# Mutations in an antibody Fv against an MmcQ/YjbR family protein

The target is an MmcQ/YjbR family DNA-binding protein from Pikeienuella, possibly a single domain of it.

Target sequence: MTRGELDAICAALPGAHNVIQWGGASVWKVGGEKGKVFAIHSDWGGEGVVLKPTEMTREIWRDAPGVGLAPYLGRAGWIRIEAGAMAPDDLRALIEASHAINAAKLTKAKRREIGL

Starting Fv, numbered sequentially along each chain: VH: QVQLVQSGAEVKKPGSSVKVSCKASGGSGSFLSLSWVRQAPGQGLEWMGWIATIIDYTNYAQKFQGRVIITADESSNTAYMELNSLKSEDTAVYYCAKGDERSDDDRDPYYDFIFGIWGQGTMVTVSS VL: DIVLTQTPLSLPVSLGDQASISCRSSQSLVDSKGNNNLHWYLQKPGQSPKLLIYKASNRASGVPDRFSGSGSGTDFTLKISRVEAEDLGVYFCSQDLVNSPLTFGAGTKLELK

Computed backbone of the complex, before any changes:
């Protein structure tokens, strides 16, 4: 999956907002500029995508090649997926799940505002 | 050459609160995660908790849960540790600490808590 | 929580001596990548701790080669081949295994006889 394809997936999600931060990392938030991060595309430990999985998803992918704990965020349960390590449909599903997990942290008012 | 500079020493009464600051400067000048560690006089080191600024996530050692609040202001590259309901046993030097930056080969998440960079420490004295 | 037990708690030396400090963990510190998540710090009087050794055996930048770390699993050792005056202070081991809160050993004071 190319960076452009990844960005298109993220941009299509409700309330998605993109910023470039921390030395060129592409940071996707739900709920606007002050929202919750749900995906990061960066070269932290190599080019890849950082996102929050469910506990079950993390166990399924724990031993998969090119999937590991995220830099800086691994203790918070975030994973990093190397570029090319995951089929596009699987990666889309994980991005959507990460968006849902982080959108649930928004206030009810904010969720209604972005149509959730 | 990242440096962590902490606020000055404080004297507090039991039952009050203290808020210690830790400002990152030099090098990149920013921090993505930061821990707070304290040391009572003549005692060992005690990890209090940590913040991942990217995702605004905090996690505290069980001993401090409910009394400690760790925050960060990314615009000023400053983190804060607030400890409430102070007791005499909270008398300690309070440090902020972080992992230093490493090559791409060393960007393993297991380096995040290898504290290569420490603040100078803030003495907090709790006495009546 | 993972308990780190340091021995000895006090280690009197003469300058030029070899010194050896032990750190034992209540459980294995080996992670899924095979790394030993045990680190060593030196705190000199009136100063902040300074990282010496990370992941059991790797010297931090600027640390002299007279310092060496070894061990795996639950048993770890820090050695100083020739103690110098600047080496005096308190040595702490620490662990950062991802599934547990960070903990430190109680410290070993390296002091002159």
């Amino acid at each position: 999956m190319t960076r452009g394809e990844l960005d298109a997936i993220c941009a299509a999600l409700p309330g998605a907002h993109n910023v470039i931060q921390w030395g060129g990392a592409s940071v996707w938030k739900v709920g606007g500029e002050k929202g919750k991060v749900f995906a990061i595309h960066s070269d932290w430990g190599g080019e890849g995508v950082v996102l929050k999985p469910t506990e079950m998803t993390r166990e399924i992918w724990r031993d998969a090649p090119g999937v590991g704990l995220a830099p800086y965020l691994g203790r918070a349960g975030w994973i990093r997926i190397e570029a090319g390590a995951m089929a596009p449909d699987d990666l889309r599903a994980l991005i959507e799940a990460s968006h849902a997990i982080n959108a649930a942290k928004l206030t009810k008012a904010k969720r209604r505002e972005i149509g959730l | 050459q990242v440096q962590l500079v902490q606020s000055g020493a404080e004297v507090k009464k039991p039952g009050s609160s203290v808020k210690v600051s830790c400002k990152a400067s030099g090098g990149s000048g920013s921090f993505l995660s930061l821990s707070w560690v304290r040391q009572a006089p003549g005692q060992g080191l005690e990890w209090m908790g940590w913040i991942a600024t990217i995702i605004d996530y905090t996690n505290y050692a069980q001993k401090f849960q409910g009394r400690v609040i760790i925050t960060a202001d990314e615009s000023s590259n400053t983190a804060y540790m607030e400890l409430n309901s102070l007791k005499s046993e909270d008398t300690a030097v309070y440090y902020c600490a972080k992992g230093d930056e490493r090559s791409d080969d060393d960007r393993d998440p297991y380096y995040d808590f290898i504290f290569g960079i420490w603040g100078q420490g803030t003495m907090v004295t709790v006495s009546s | 929580d993972i308990v780190l037990t340091q021995t000895p708690l006090s280690l009197p030396v003469s300058l030029g001596d070899q010194a050896s400090i032990s750190c034992r963990s209540s459980q294995s510190l080996v992670d899924s990548k095979g790394n030993n998540n045990l680190h060593w710090y030196l705190q000199k009087p009136g100063q902040s701790p300074k990282l010496l050794i990370y992941k059991a055996s790797n010297r931090a930048s600027g640390v002299p080669d007279r310092f060496s770390g070894s061990g795996s699993g639950t048993d770890f050792t820090l050695k100083i081949s020739r103690v110098e005056a600047e080496d005096l202070g308190v040595y702490f081991c620490s662990q950062d295994l991802v599934n547990s809160p960070l903990t430190f050993g109680a410290g070993t004071k390296l002091e002159l006889k």

All structures and outcomes here are computed predictions, with nothing measured in a laboratory.

## Heavy-chain L32H and light-chain L97I

This mutant is about level with the starting design, which remains the reference. Heavy-chain Leu32, in CDR-H1, lies against target Trp22, Trp44 and Tyr72, and histidine keeps all but Trp44. Light-chain position 97, in CDR-L3, hydrogen-bonds to target Arg75 through its backbone, which isoleucine does equally well.

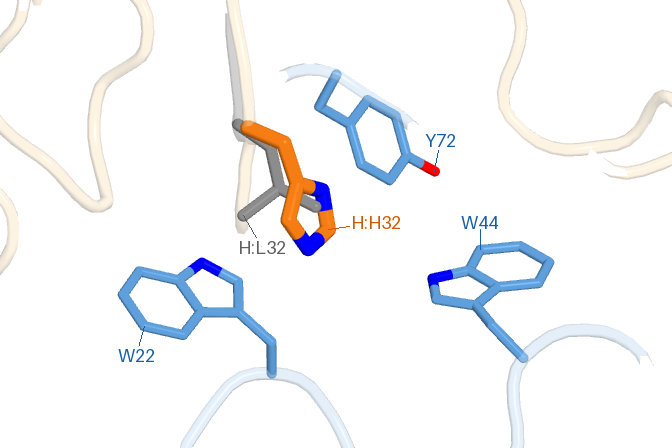
Heavy-chain L32H is shown with the old side chain in gray, the new one in orange, and target Trp22, Trp44 and Tyr72 in blue. Dashes in these pictures mark polar contacts in a single prediction; the description keeps to bonds found in a majority of the models.

## Heavy-chain Y57N

The modelled interaction gets weaker. Heavy-chain Tyr57, in CDR-H2, rests on Ala76 in a target helix, while the shorter, polar asparagine hardly reaches it. The ring probably provides useful nonpolar cover.

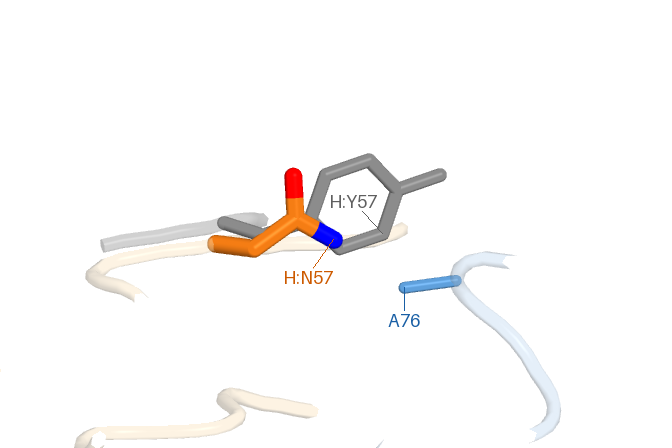
Heavy-chain Y57N is shown with target Ala76.

## Heavy-chain Y57L and light-chain S100L

The pair is predicted to bind more weakly. Leucine at heavy-chain 57 still meets target Ala76, and light-chain Leu100 retains the serine's backbone hydrogen bond to target Arg75. However, light-chain Leu97 and Val98 lose their bonds to that arginine. Either a disturbed CDR-L3 or the missing tyrosine ring could be responsible.

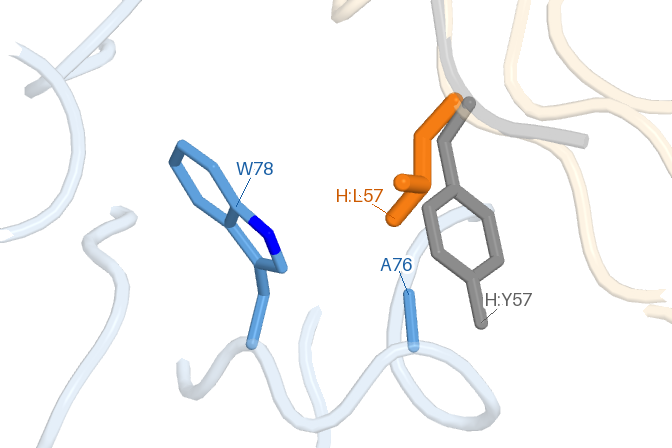
Heavy-chain Y57L is shown with target Ala76 and Trp78.

## Heavy-chain Y110V and D112Y

These CDR-H3 mutations are inferior by the score. Valine loses the contact that heavy-chain Tyr110 makes with target Leu69. Tyrosine at 112 still lies against target Tyr72 but lacks the aspartate's hydrogen bond to its backbone. Heavy-chain Pro109 also leaves target Pro71, suggesting a looser fit along this target loop.

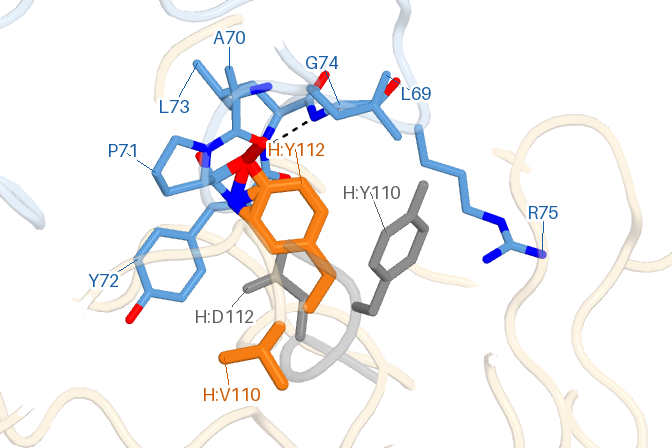
Heavy-chain D112Y and Y110V are shown with the target stretch from Leu69 to Arg75.

## Heavy-chain I54L and F113M

Predicted binding is essentially unchanged. In CDR-H2, Ile54 touches target Trp22, Trp44 and Leu73, whereas leucine touches Trp22 and Ile40, remaining on hydrophobic surface. In CDR-H3, methionine takes over the packing of Phe113 against target Arg75. Heavy-chain Pro109 loses target Pro71, and heavy-chain Asp112 its hydrogen bond, without an evident net cost.

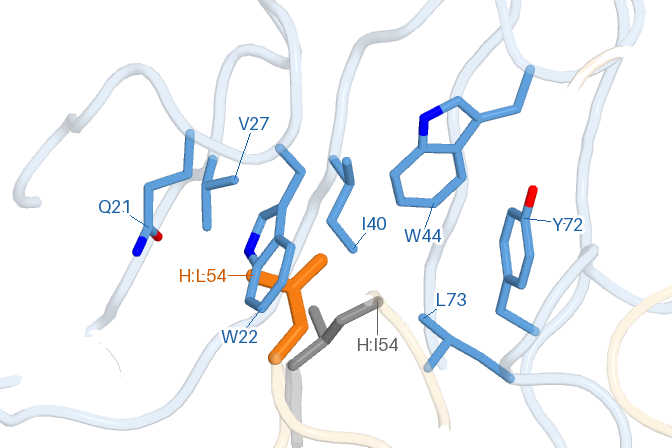
Heavy-chain I54L is shown among target residues including Trp22, Ile40, Trp44 and Leu73.

## Heavy-chain Y57D and D112N

This mutant weakens the modelled interaction. Heavy-chain Asp57 gives up target Ala76 for salt bridges with target Lys52 and Lys105, while Asn112 only grazes target Tyr72. The Fv shifts, heavy-chain Pro109 and Tyr110 leave target Leu69, and light-chain Val98 loses its bond to target Arg75. The new charge pairs apparently cannot make up for these losses.

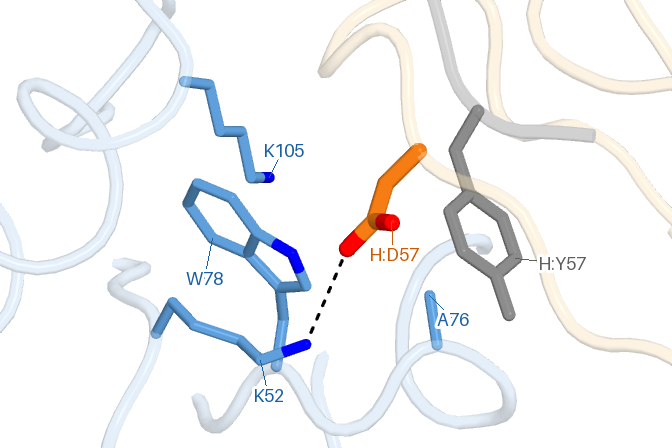
Heavy-chain Y57D is shown with target Lys52, Ala76, Trp78 and Lys105.

## Heavy-chain I54F and Y110W

Weaker binding is predicted for these larger aromatics. Heavy-chain Phe54 exchanges target Trp44 for Val37, and Trp110 abandons target Leu69 for Trp22, Ile40 and Trp44. In the shifted pose, heavy-chain Asp56 gains a salt bridge to target Lys36, but heavy-chain Leu32, Ile55 and Pro109 each lose a packing partner. The extra bulk may not fit the original arrangement.

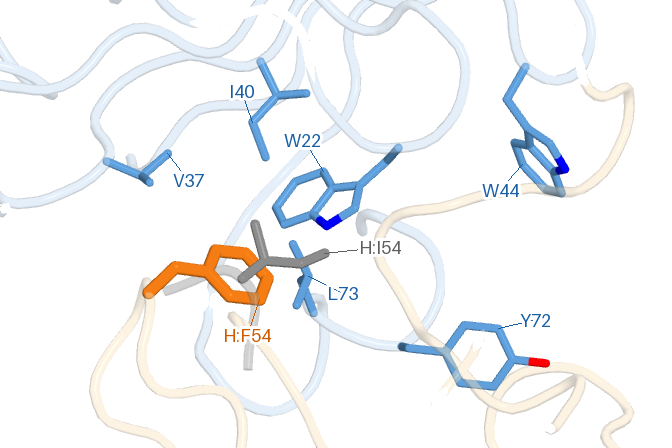
Heavy-chain I54F is shown with target Trp22, Val37, Ile40, Trp44, Tyr72 and Leu73.

## Heavy-chain F113M

Alone, this mutation makes no appreciable difference to the score. Methionine again lies against target Arg75, so an aromatic ring seems optional. The heavy-chain Pro109 contact with target Pro71 and the Asp112 hydrogen bond to target Tyr72 vanish again, suggesting that neither is indispensable.

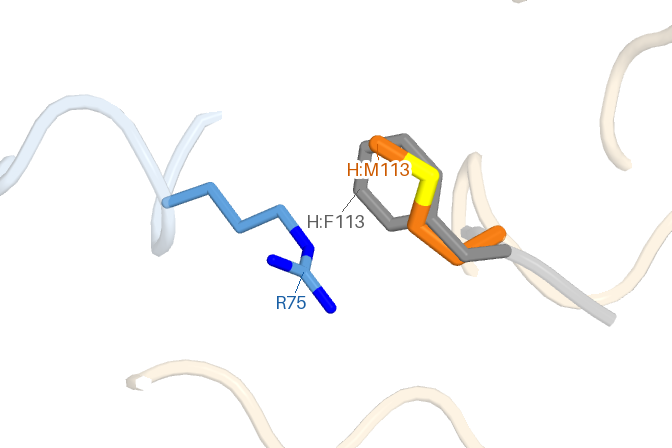
Heavy-chain F113M is shown with target Arg75.

## Heavy-chain A52L and D112S

The mutant is inferior to the reference by the score. In CDR-H2, leucine packs against target Tyr72 and Leu73, which Ala52 only brushes. Serine at heavy-chain 112 makes no lasting contact, and heavy-chain Tyr110 loses target Leu69. Weakened CDR-H3 contacts may outweigh the new packing, or the leucine may itself crowd the site.

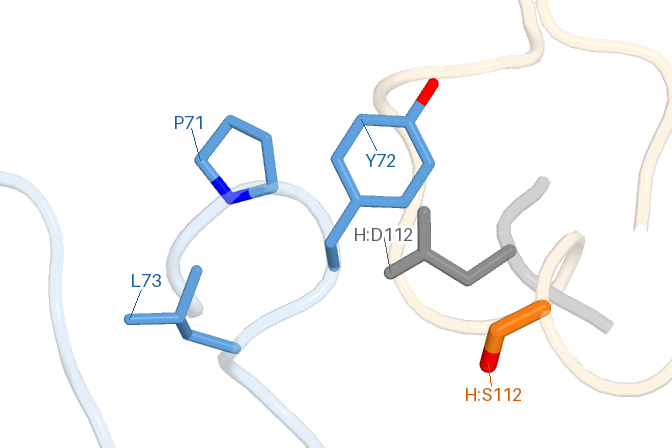
Heavy-chain D112S is shown with target Pro71, Tyr72 and Leu73.

## Heavy-chain D104P

The modelled interaction gets stronger, and this mutant becomes the reference. Neither aspartate nor proline at this CDR-H3 position touches the target consistently, so contacts do not explain the gain. Proline may stiffen the long loop, or removing a charge from this acidic stretch may help.

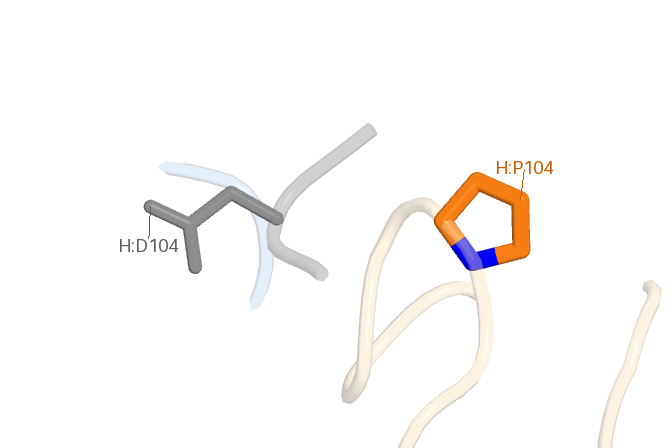
Heavy-chain D104P is shown with the old binder laid onto the new pose and no target residue near enough to draw.

## Heavy-chain Y57D and R107A

Against the new reference, this pair is predicted to bind more weakly. Heavy-chain Asp57 scarcely meets target Ala76. In CDR-H3, Arg107 lies against target Trp44, Pro71 and Tyr72, and alanine holds none of these here. Both sites lose packing, so the cost cannot be assigned to one.

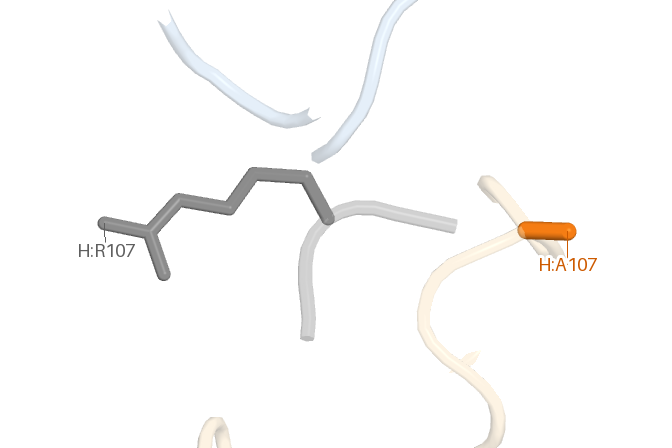
Heavy-chain R107A is shown with the old binder laid onto the new pose and no target residue within drawing range.

## Heavy-chain S33Q and light-chain S32H

Tighter binding is predicted, and both mutations join D104P in the reference. In CDR-H1, Ser33 hardly reaches target Tyr72, but the longer glutamine packs against it and hydrogen-bonds to its backbone. In CDR-L1, histidine bonds to the backbone of target Arg62, where serine had no stable contact. Either addition could account for the gain, which comes even though heavy-chain Ile55 loses target Val37 and heavy-chain Arg107 loses Tyr72.

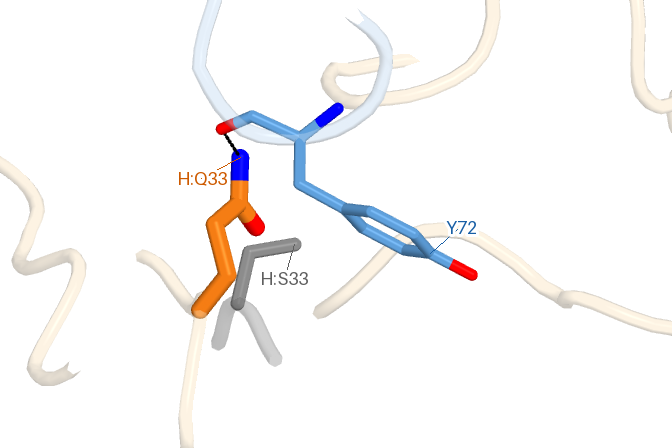
Heavy-chain S33Q is shown with target Tyr72.

## Heavy-chain I55F and light-chain V98A

The modelled interaction becomes much weaker, and the Fv can no longer be placed reliably. In the reference, heavy-chain Ile55 sits against target Leu73 and Trp78, while light-chain Val98 touches target Leu69 and bonds to Arg75 through its backbone. Phenylalanine may be too large and alanine too small, but the uncertain structure cannot settle this.

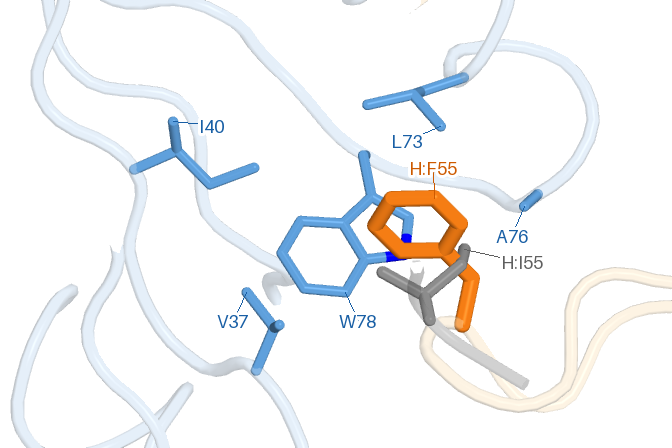
Heavy-chain I55F is shown with target Val37, Ile40, Leu73, Ala76 and Trp78.

## Heavy-chain Y110K and D112E

This mutant is far inferior by the score. Heavy-chain Glu112 preserves both the hydrogen bond and the packing with target Tyr72, but Lys110 loses target Leu69. Light-chain Val98 also loses Leu69 and its bond to target Arg75, although light-chain His32 gains packing on target Arg62. Uncovering the hydrophobic Leu69 is a plausible cause.

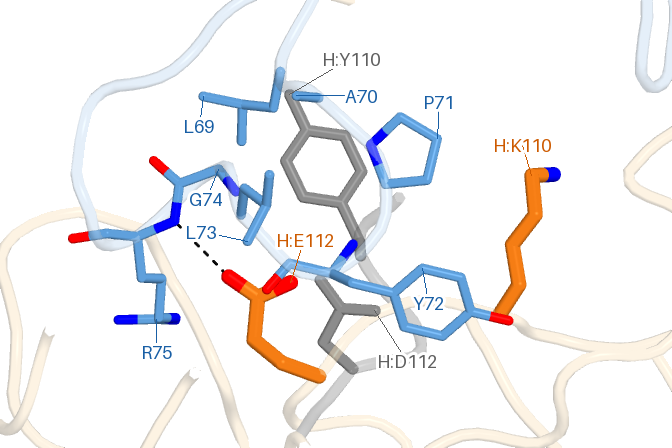
Heavy-chain D112E and Y110K are shown with target residues Leu69 through Arg75.

## Heavy-chain A52Q and F113H

Predicted binding weakens. Heavy-chain Gln52 bonds to the backbone of target Tyr72, which alanine does not, and His113 stays against target Arg75. Heavy-chain Asp112 trades its Tyr72 bond for a salt bridge with Arg75, and heavy-chain Glu74 gains a bond to target Trp22. Meanwhile, heavy-chain Gln33 and Trp50 lose packing on target Tyr72 and Ala76, respectively. The added polar contacts seem not to repay this rearrangement.

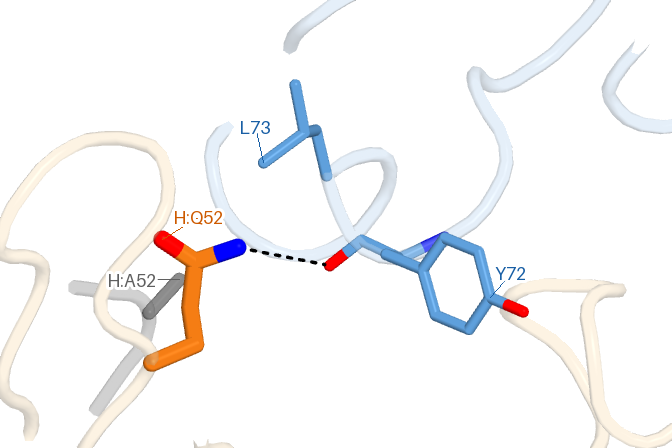
Heavy-chain A52Q is shown with target Tyr72 and Leu73.

## Heavy-chain D105R and R107A

This pair strengthens the modelled interaction and is carried into the reference. Heavy-chain Asp105 has no persistent contact, whereas arginine packs against target Asp43 and forms a backbone-to-backbone hydrogen bond with it. Heavy-chain Pro104 pairs similarly with target Gly45. Arg107 has been resting on Gly45, but alanine settles against target Trp44, Pro71 and Tyr72.

Heavy-chain Ile55 regains target Val37 and heavy-chain Glu74 packs against target Trp22, while heavy-chain Asp112 loses its Tyr72 packing. A positive charge may suit this acidic target loop, and a small residue may let CDR-H3 approach more closely. R107A also appears in a weaker mutant with Y57D, so its value may depend on context.

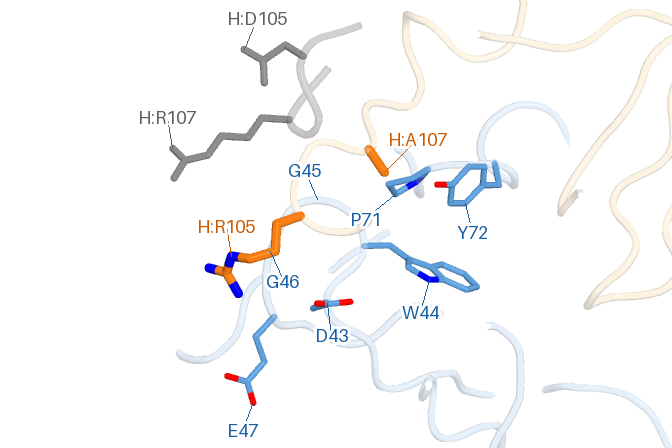
Heavy-chain R107A and D105R are shown with target Asp43 to Glu47, Pro71 and Tyr72, with the old binder laid onto the new pose.

## Heavy-chain A107P

Proline here is predicted to bind more weakly than alanine. It keeps target Trp44 and Pro71 but loses Tyr72. Heavy-chain Leu32 comes away from target Trp22, Trp44 and Tyr72, while heavy-chain Phe31 moves onto Trp22 and Tyr72 and heavy-chain Gln33 regains its hydrogen bond. Proline's rigid ring may alter how the neighboring loops share this aromatic patch.

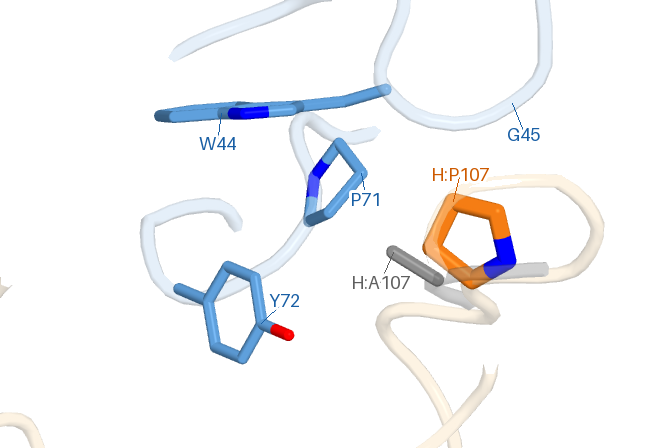
Heavy-chain A107P is shown with target Trp44, Gly45, Pro71 and Tyr72.

## The resulting design and what the target favors

The best design carries heavy-chain S33Q, D104P, D105R and R107A with light-chain S32H. It is far superior to the start by the score, and its predicted interface is confident.

Final sequence: VH: QVQLVQSGAEVKKPGSSVKVSCKASGGSGSFLQLSWVRQAPGQGLEWMGWIATIIDYTNYAQKFQGRVIITADESSNTAYMELNSLKSEDTAVYYCAKGDERSPRDADPYYDFIFGIWGQGTMVTVSS VL: DIVLTQTPLSLPVSLGDQASISCRSSQSLVDHKGNNNLHWYLQKPGQSPKLLIYKASNRASGVPDRFSGSGSGTDFTLKISRVEAEDLGVYFCSQDLVNSPLTFGAGTKLELK

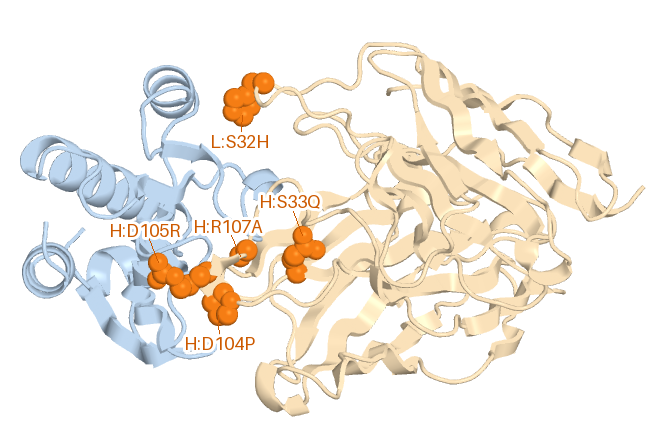
The final complex is shown with the target in pale blue, the binder in pale orange and the side chains that differ from the start as orange spheres.

The predictions favor medium-sized aliphatic residues at heavy-chain 32, 54 and 55, covering target Trp22, Val37, Ile40, Trp44, Leu73 and Trp78, although histidine at 32 and leucine at 54 appear tolerated. They favor tyrosine at heavy-chain 57 over target Ala76, and heavy-chain Pro109 and Tyr110 with light-chain Val98 around target Leu69. Target Arg75 is held by the CDR-L3 backbone and by heavy-chain Trp50 and Phe113, for which methionine can substitute.

Along target Asp43 to Gly45 and at Tyr72, the favored heavy-chain combination is Pro104, Arg105, a small Ala107 and Gln33. The glutamine ends up contributing packing alone, and light-chain His32 retains no contact in the final model.

The predictions disfavor replacing heavy-chain Tyr57 or putting proline at 107. Mutants with larger residues at heavy-chain 52, phenylalanine at 54 or 55, or any replacement of Tyr110 or Asp112 also fare worse, though each carries a second mutation. New salt bridges are not favored when they come at the expense of established packing.